# Nanobody mutations against a Neuptuniibacter hemerythrin family protein

The site considered here, on a hemerythrin family protein from Neptuniibacter, mixes exposed leucines with acidic, basic and amide side chains across helices and an adjoining loop. A binder must cover the nonpolar surface without burying nearby charges away from water or a partner. All structures and binding changes below are computed, and none is measured.

Target sequence: MTITSELIWQDQQHQTLFQLIDEIKAEQVDLSTFTRLIDYAEHHFSLEELYMQQLNYPDYEAHFQAHNKFRNELLKMLDGHQEYTPELREMLASFLSEWLKRHIFGVDKRLEAYILASERK

Starting nanobody (VHH): QVQLVESGGGLVQAGGSLRLSCAASGFTIGNRLSAWYRQAPGKEREWVAAIFGSGGSTKYADSVKGRFTISRDNAKNTVYLQMNSLKPEDTAVYYCYVLSSRLYWGQGTQVTVSA

A model of the two together, with the target as the first chain:
């Protein structure tokens, strides 16, 4: 897998995440829209974790723990809810949109910078 | 009929093992977030184990880490919880959860661990 193809798949997955984030902001969003975003985010995280291991990425542990923080907070948020309510909808929309954007523009950008710096050497 | 059905609970001595099963009918679990929660008498319900996505990433509460293992068999449309080295503190009703187009919860299965 080349550096260019690595950046291409990450960029494509980020675009898909942004599209799904926009969908969850709609006024009449149903639970399945949130489920699709959650499933895709986990797919994205799992692929990043595998790739960081292949690269021997120095900040692997910190990036992996960011993914685990997302997983833990999501599980706590879902605890106790028997029904899809407006309260749960607002909690999910706020959490998912803000957390994922912060992740993409934060730790994912550091991974991108590492990949680009590796190309220069 | 759309449902999750837990099985495999029962009475076991401390140090023993149990395997819980959570079978889905009327929908496919697939790669959906699936989890086990438990509620002991007089306590709030808490999550204990979760399995995420196609990669099978798993997460455990600190109180069960190293003793419990969550897994999924998509051919059987079933999520499992293997519980080893059981302690009296693990006594609870265990509930299966799957996040799909709806919030799917099982009815619960009782696990009782005697000293």
């Amino acid at each position: 897998m080349t550096i260019t193809s690595e950046l291409i798949w990450q960029d494509q997955q980020h675009q898909t995440l942004f599209q799904l984030i926009d969908e969850i902001k709609a006024e009449q969003v149903d639970l399945s829209t949130f489920t699709r975003l959650i499933d895709y985010a986990e797919h994205h995280f799992s692929l990043e974790e595998l790739y960081m291991q292949q690269l021997n990425y120095p900040d692997y542990e910190a990036h992996f723990q960011a993914h685990n923080k997302f997983r833990n907070e999501l599980l706590k948020m879902l605890d106790g809810h028997q029904e899809y309510t407006p309260e749960l909808r607002e909690m999910l929309a706020s959490f998912l949109s803000e957390w994922l954007k912060r992740h993409i523009f934060g730790v994912d950008k550091r991974l991108e910078a590492y990949i680009l710096a590796s190309e220069r050497k | 009929q759309v449902q999750l059905v837990e099985s495999g609970g029962g009475l076991v001595q401390a140090g023993g093992s149990l395997r819980l099963s959570c079978a889905a009918s009327g929908f496919t679990i697939g790669n959906r977030l699936s989890a086990w929660y438990r509620q002991a008498p007089g306590k709030e319900r808490e999550w204990v184990a979760a399995i995420f996505g196609s990669g099978g990433s798993t997460k455990y509460a600190d109180s069960v880490k190293g003793r419990f293992t969550i897994s999924r068999d998509n051919a059987k449309n079933t999520v499992y919880l293997q519980m080893n080295s059981l302690k009296p503190e693990d006594t609870a009703v265990y509930y299966c959860y799957v996040l799909s187009s709806r919030l799917y919860w099982g009815q619960g299965t009782q696990v009782t661990v005697s000293a």

Numbering is sequential along each chain and follows no antibody scheme. Each mutation is made in the working design, the best one so far.

## 1. R32H

Binder R32, in CDR1, rests against target T35 and forms a salt bridge with D39. With R32H, the binder is predicted to grip the target better, and this becomes the working design. H32 hydrogen bonds to target D39, while binder L33 gains contact with target L75 and binder R45 loses its salt bridge to target D79. A compact ring may reach the aspartate at less cost in flexibility than a long charged chain.

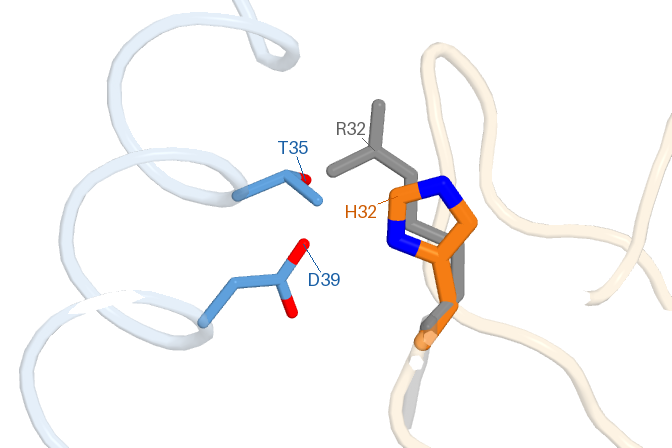
R32H beside target T35 and D39, with the old side chain gray, the new one orange and target residues blue. Throughout, dashed lines are the polar contacts of just the one model drawn; some don't hold up in repeat predictions, and the text doesn't count them.

## 2. A50L

Binder A50, in CDR2, lies against target L75. In the model, A50L renders the binder far less potent at binding than the working design, and it is dropped. L50 still meets target L75, but binder F52 loses its contacts with target R71 and L75. Leucine probably reaches too far and crowds out its aromatic neighbor.

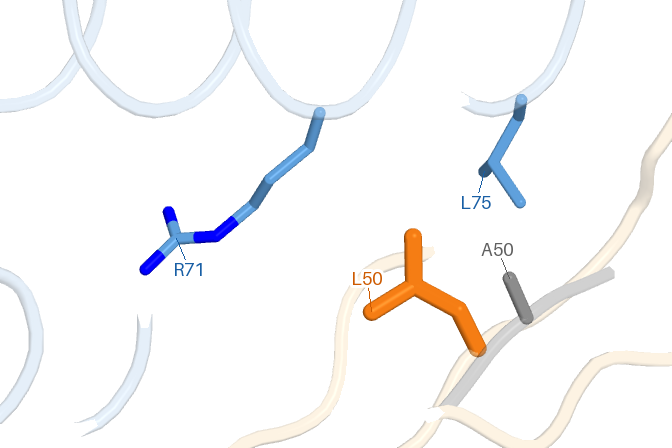
A50L with target R71 and L75.

## 3. A35G

Binder A35, in CDR1, only grazes target L75. The A35G variant is predicted to engage the target far less strongly than the working design and is discarded. G35 makes no lasting contact, and binder Y37 shifts its hydrogen bonding from the backbone of target L75 to that of L78 and D79. Binder S57 and K59 also lose hold of target E42 and R71, respectively. The alanine may support the shape of the binding face, which glycine would loosen.

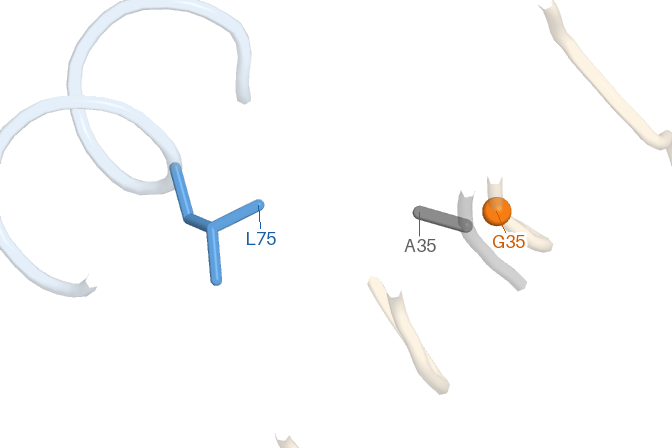
A35G near target L75.

## 4. L33W

Binder L33, in CDR1, sits against target L74 and L75. With L33W, the modelled grip is much worse, so leucine stays. W33 touches target I38, R71 and L74 but leaves L75, and binder S57 loses its hydrogen bond to target E42. The broad indole probably fits poorly between the target's helices, despite the new surface it reaches.

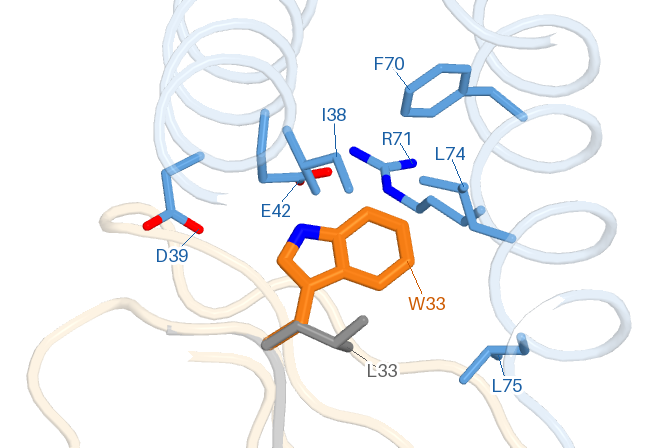
L33W among target I38, E42, R71, L74 and L75.

## 5. A50P

This design replaces binder A50, which contacts target L75, with proline. A50P is expected to leave the binder about as potent as the working design and is not adopted. P50 keeps the L75 contact, although the links from binder S57 to target E42 and from binder K59 to target R71 lapse. Unlike leucine, proline is apparently compact enough to leave binder F52 in place.

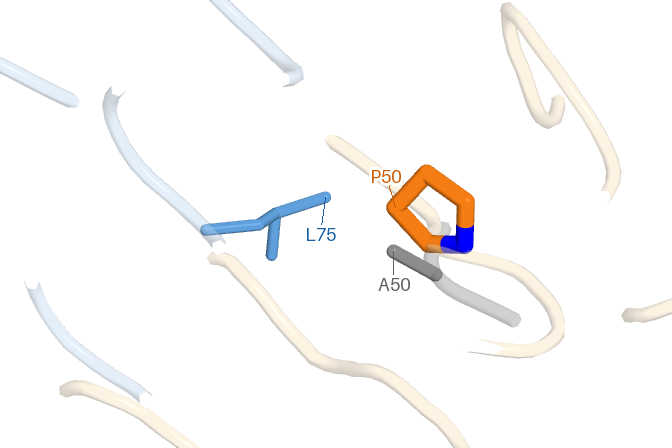
A50P against target L75.

## 6. L103P

Binder L103, in CDR3, nestles among target L31, Q82, E83 and L88. The L103P variant engages the target about as strongly in the prediction, and the working design stands. P103 retains only target L31 and E83, but binder L99 gains target L78, and binder R45 recovers its salt bridge to target D79. The nonpolar ring and these adjustments may offset the lost surface.

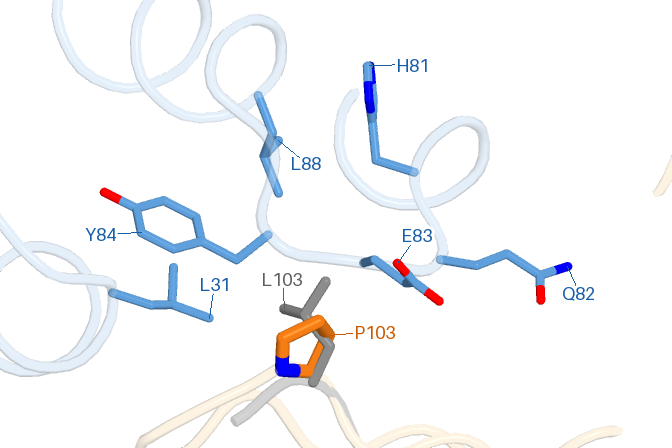
L103P with target L31, Q82, E83 and L88.

## 7. S57N

Binder S57, in CDR2, hydrogen bonds to target E42. With S57N, the predicted grip is about the same, and serine is retained. N57 gives up that bond and leans on target R71. This polar edge of the site appears to accept either arrangement from a neutral side chain.

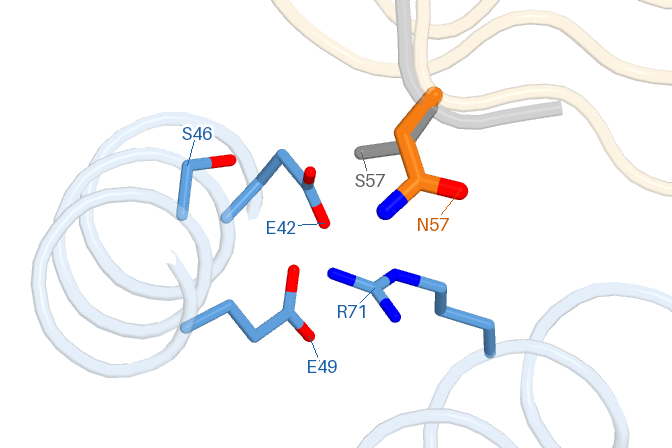
S57N near target E42, S46, E49 and R71.

## 8. R102I

Binder R102, in CDR3, makes only glancing contact with target L31. R102I is predicted to make the binder less potent than the working design and is set aside. I102 is just as marginal against target L31, so the contacts do not explain the loss.

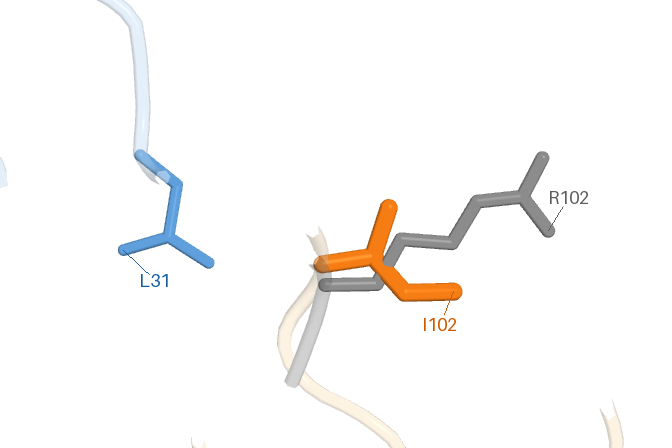
R102I near target L31.

## 9. L99A

Binder L99, in CDR3, presses against target L31 and I38. The L99A variant is computed to engage the target far less strongly and is not kept. A99 reaches neither residue and merely brushes target T35. Shortening the side chain probably leaves a gap over a hydrophobic patch that leucine fills.

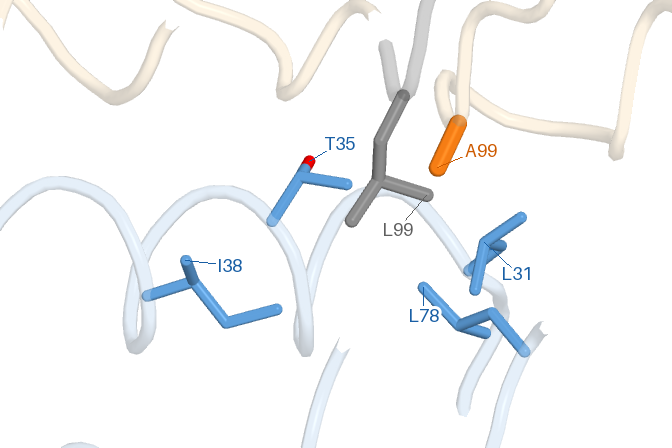
L99A with target L31, T35, I38 and L78.

## 10. S57D

Aspartate replaces binder S57, the hydrogen bond partner of target E42. With S57D, the binder is predicted to grip worse, and the working design is unchanged. D57 forms a salt bridge with target R71 and a hydrogen bond to S46, but it also lies close to the acidic E42 and E49. Since the similarly sized asparagine is tolerated, repulsion between like charges probably outweighs the new bonds.

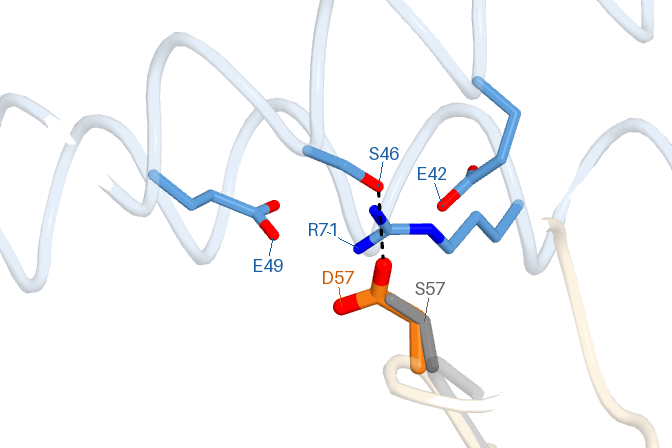
S57D among target E42, S46, E49 and R71.

## 11. L103T

Threonine replaces binder L103, which contacts target L31, Q82, E83 and L88. L103T lowers the expected binding potency and is dropped. T103 hydrogen bonds to the backbone of target Q82 but gives up the leucine's packing, and new polar bonds elsewhere do not compensate. Proline keeps contact with target L31 and is tolerated, which suggests that nonpolar cover matters more here than a hydrogen bond.

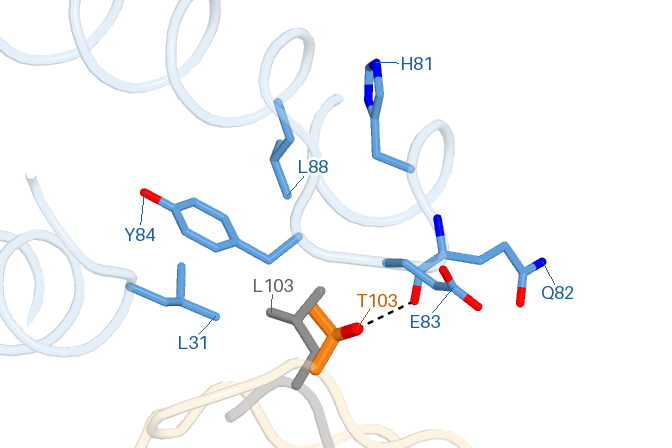
L103T with target L31, Q82, E83 and L88.

## 12. F52M

Binder F52, in CDR2, spans target E42, R71 and L75. The F52M variant is predicted to engage the target less strongly, so phenylalanine stays. M52 keeps target E42 and R71 but loses L75. A flexible, narrow chain probably covers this surface less well than a flat ring.

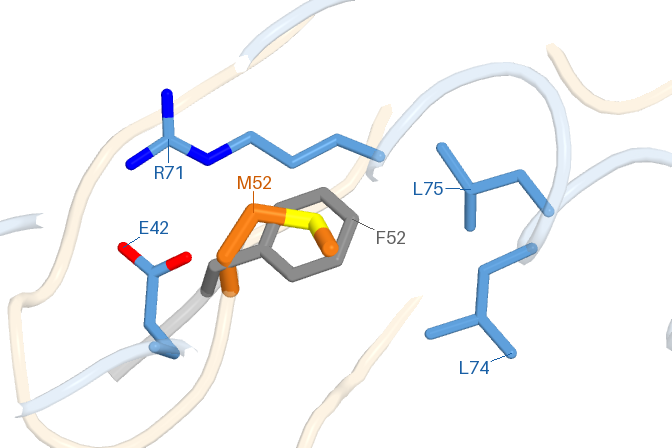
F52M with target E42, R71, L74 and L75.

## 13. L103R

Arginine takes the place of binder L103 among target L31, Q82, E83 and L88. With L103R, the computed grip is far worse, and the mutation is discarded. R103 touches target L31 and Q82 and hydrogen bonds to the backbone of L78 and H81. However, the binder shifts on the target, breaking contacts made by its Y37, S57 and K59. The long charged chain seems unable to occupy this partly nonpolar spot without disturbing the wider interface.

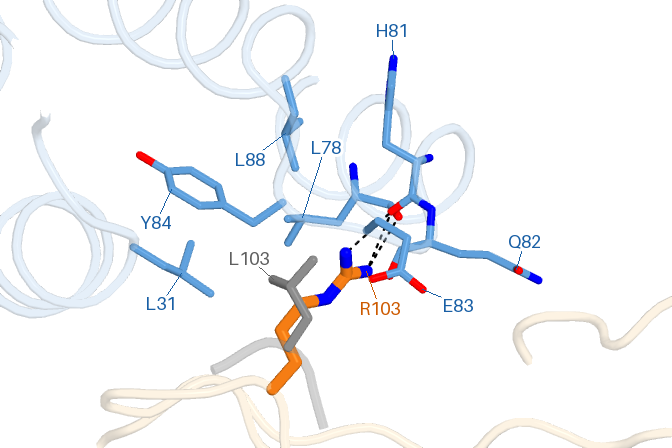
L103R with target L31, L78, H81, Q82 and E83.

## 14. H32K

Binder H32 hydrogen bonds to target D39. In the model, H32K makes the binder less potent, and histidine is retained. K32 touches target T35 and forms a salt bridge with D39, much as the original arginine does. Both long cations trail histidine, perhaps because an exposed salt bridge repays little of the cost of ordering them.

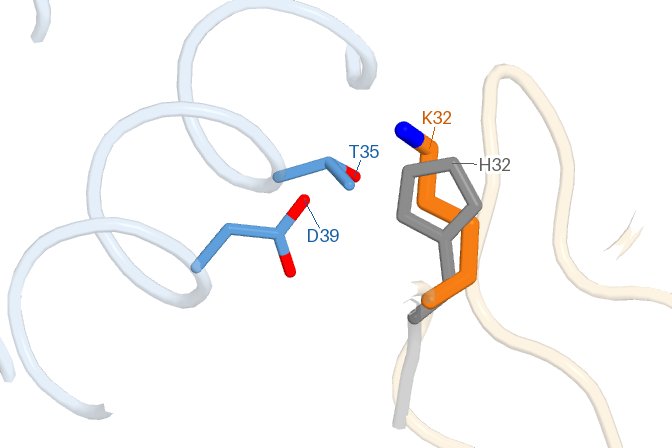
H32K beside target T35 and D39.

## 15. K59R

Binder K59, in CDR2, lies along target N68 and R71. The K59R variant is predicted to engage the target more strongly and becomes the working design, now R32H+K59R. R59 keeps both contacts and adds a hydrogen bond to target N72, while binder W47 gains contact with target K76. The guanidinium group probably helps by offering a broader set of hydrogen bond donors with the same charge.

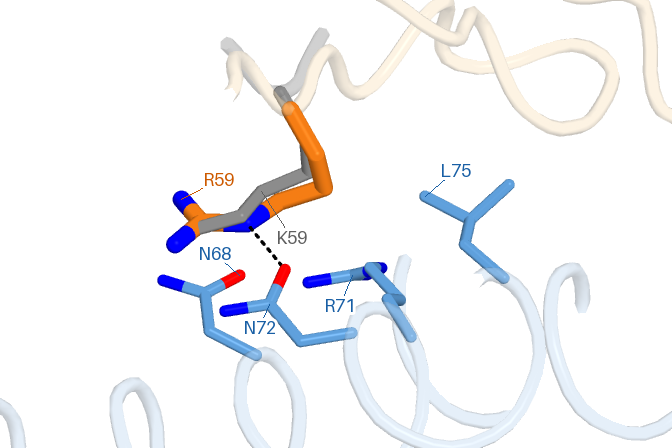
K59R with target N68, R71, N72 and L75.

## 16. S57T

In the working design, binder S57 hydrogen bonds to target E42 and R71. With S57T, the modelled grip is about the same, and the mutation is not carried forward. T57 keeps the bond to target E42 and rests against R71. As with asparagine, a small neutral polar residue appears sufficient.

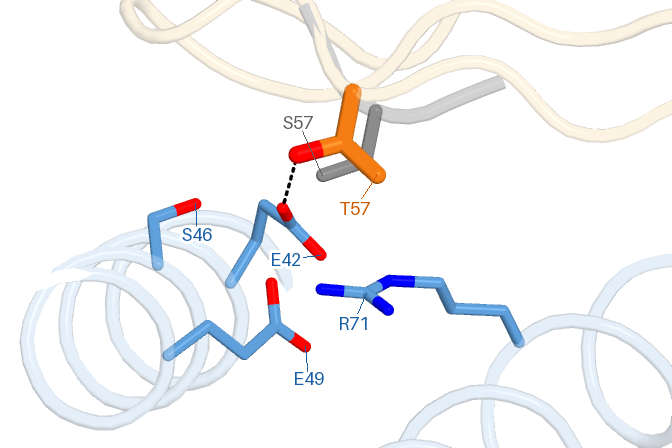
S57T near target E42, S46, E49 and R71.

## 17. A50V

Valine replaces binder A50 against target L75. A50V is expected to leave binding potency roughly unchanged, so alanine stays. V50 holds the L75 contact. Elsewhere, binder R59 gains a salt bridge to target E49 and binder W47 a hydrogen bond to target N72, while binder H32 and L33 lose target D39 and L75, respectively. These changes may cancel, and the position seems to accept compact side chains but not the longer leucine.

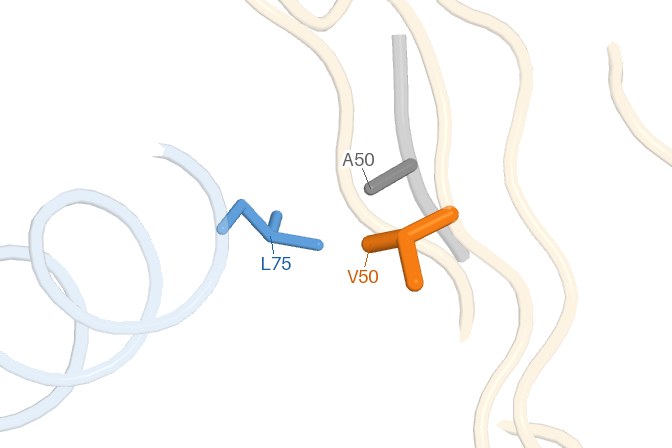
A50V against target L75.

## 18. Y97F

Binder Y97, in CDR3, contacts target L78. The Y97F variant is predicted to engage the target more strongly and joins the working design. F97 keeps that contact, and binder L99 and L33 gain target L78 and L74, respectively. The tyrosine hydroxyl has no evident partner on the target, so removing it may lower the cost of burial and let the nonpolar surfaces settle together.

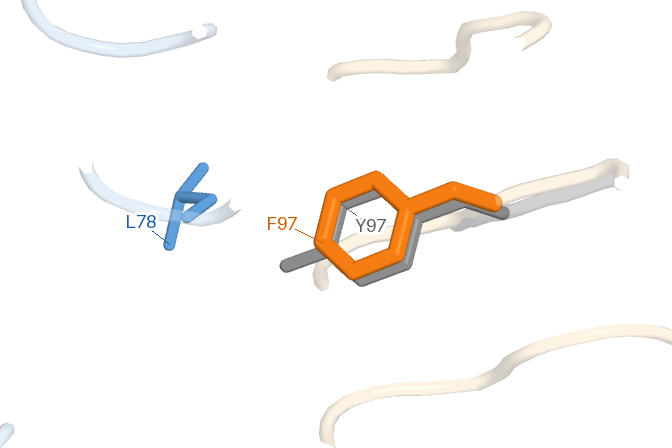
Y97F against target L78.

## 19. S101T

Binder S101, in CDR3, only skims target L31 and S32. With S101T, the predicted grip is about the same, and serine is kept. T101 touches the same residues just as lightly, so the added methyl group probably finds little to bury.

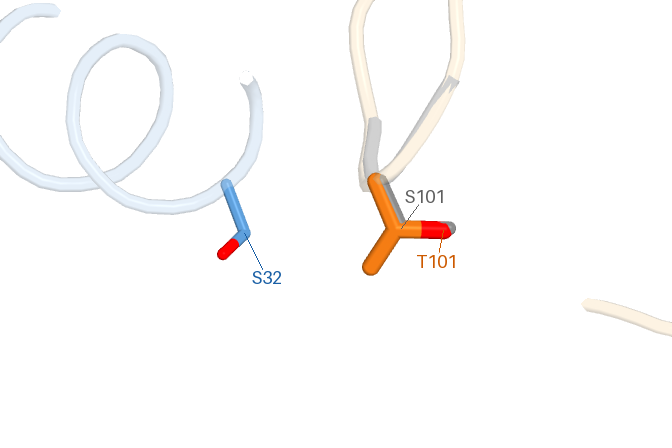
S101T near target S32.

## The resulting design and what the site favors

The best design is R32H+K59R+Y97F. It is predicted to bind far better than the starting nanobody, and its interface is modelled with confidence.

Final sequence: QVQLVESGGGLVQAGGSLRLSCAASGFTIGNHLSAWYRQAPGKEREWVAAIFGSGGSTRYADSVKGRFTISRDNAKNTVYLQMNSLKPEDTAVYYCFVLSSRLYWGQGTQVTVSA

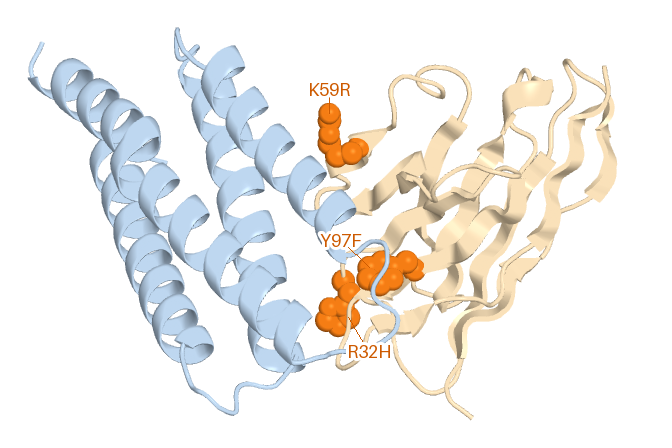
The final complex, with the target pale blue, the binder pale orange and the side chains that differ from the start shown as orange spheres.

The predictions favor closely fitted nonpolar side chains over the target's leucines. Binder L33 covers target L74 and L75, F52 reaches target L75, and F97 and L99 cover target L78, with L99 also meeting target L31. Binder position 103 favors leucine or proline against target L31 and the loop around E83. Position 50 accepts alanine, proline or valine, and position 35 favors alanine over glycine. Binder framework residues Y37, R45, W47 and W105 also contact the target, from N72 through Q82, but are not varied here.

At the polar margins, the predictions favor histidine at binder position 32 facing target D39, arginine at 59 reaching target N72, and a small neutral polar residue at 57 near target E42. They disfavor tryptophan at 33, leucine at 50, methionine at 52, alanine at 99, threonine or arginine at 103, and aspartate at 57 beside the target's glutamates. Isoleucine at 102 is also disfavored, for unclear reasons. An added salt bridge or hydrogen bond tends not to improve predicted binding when it displaces nonpolar packing or brings like charges together.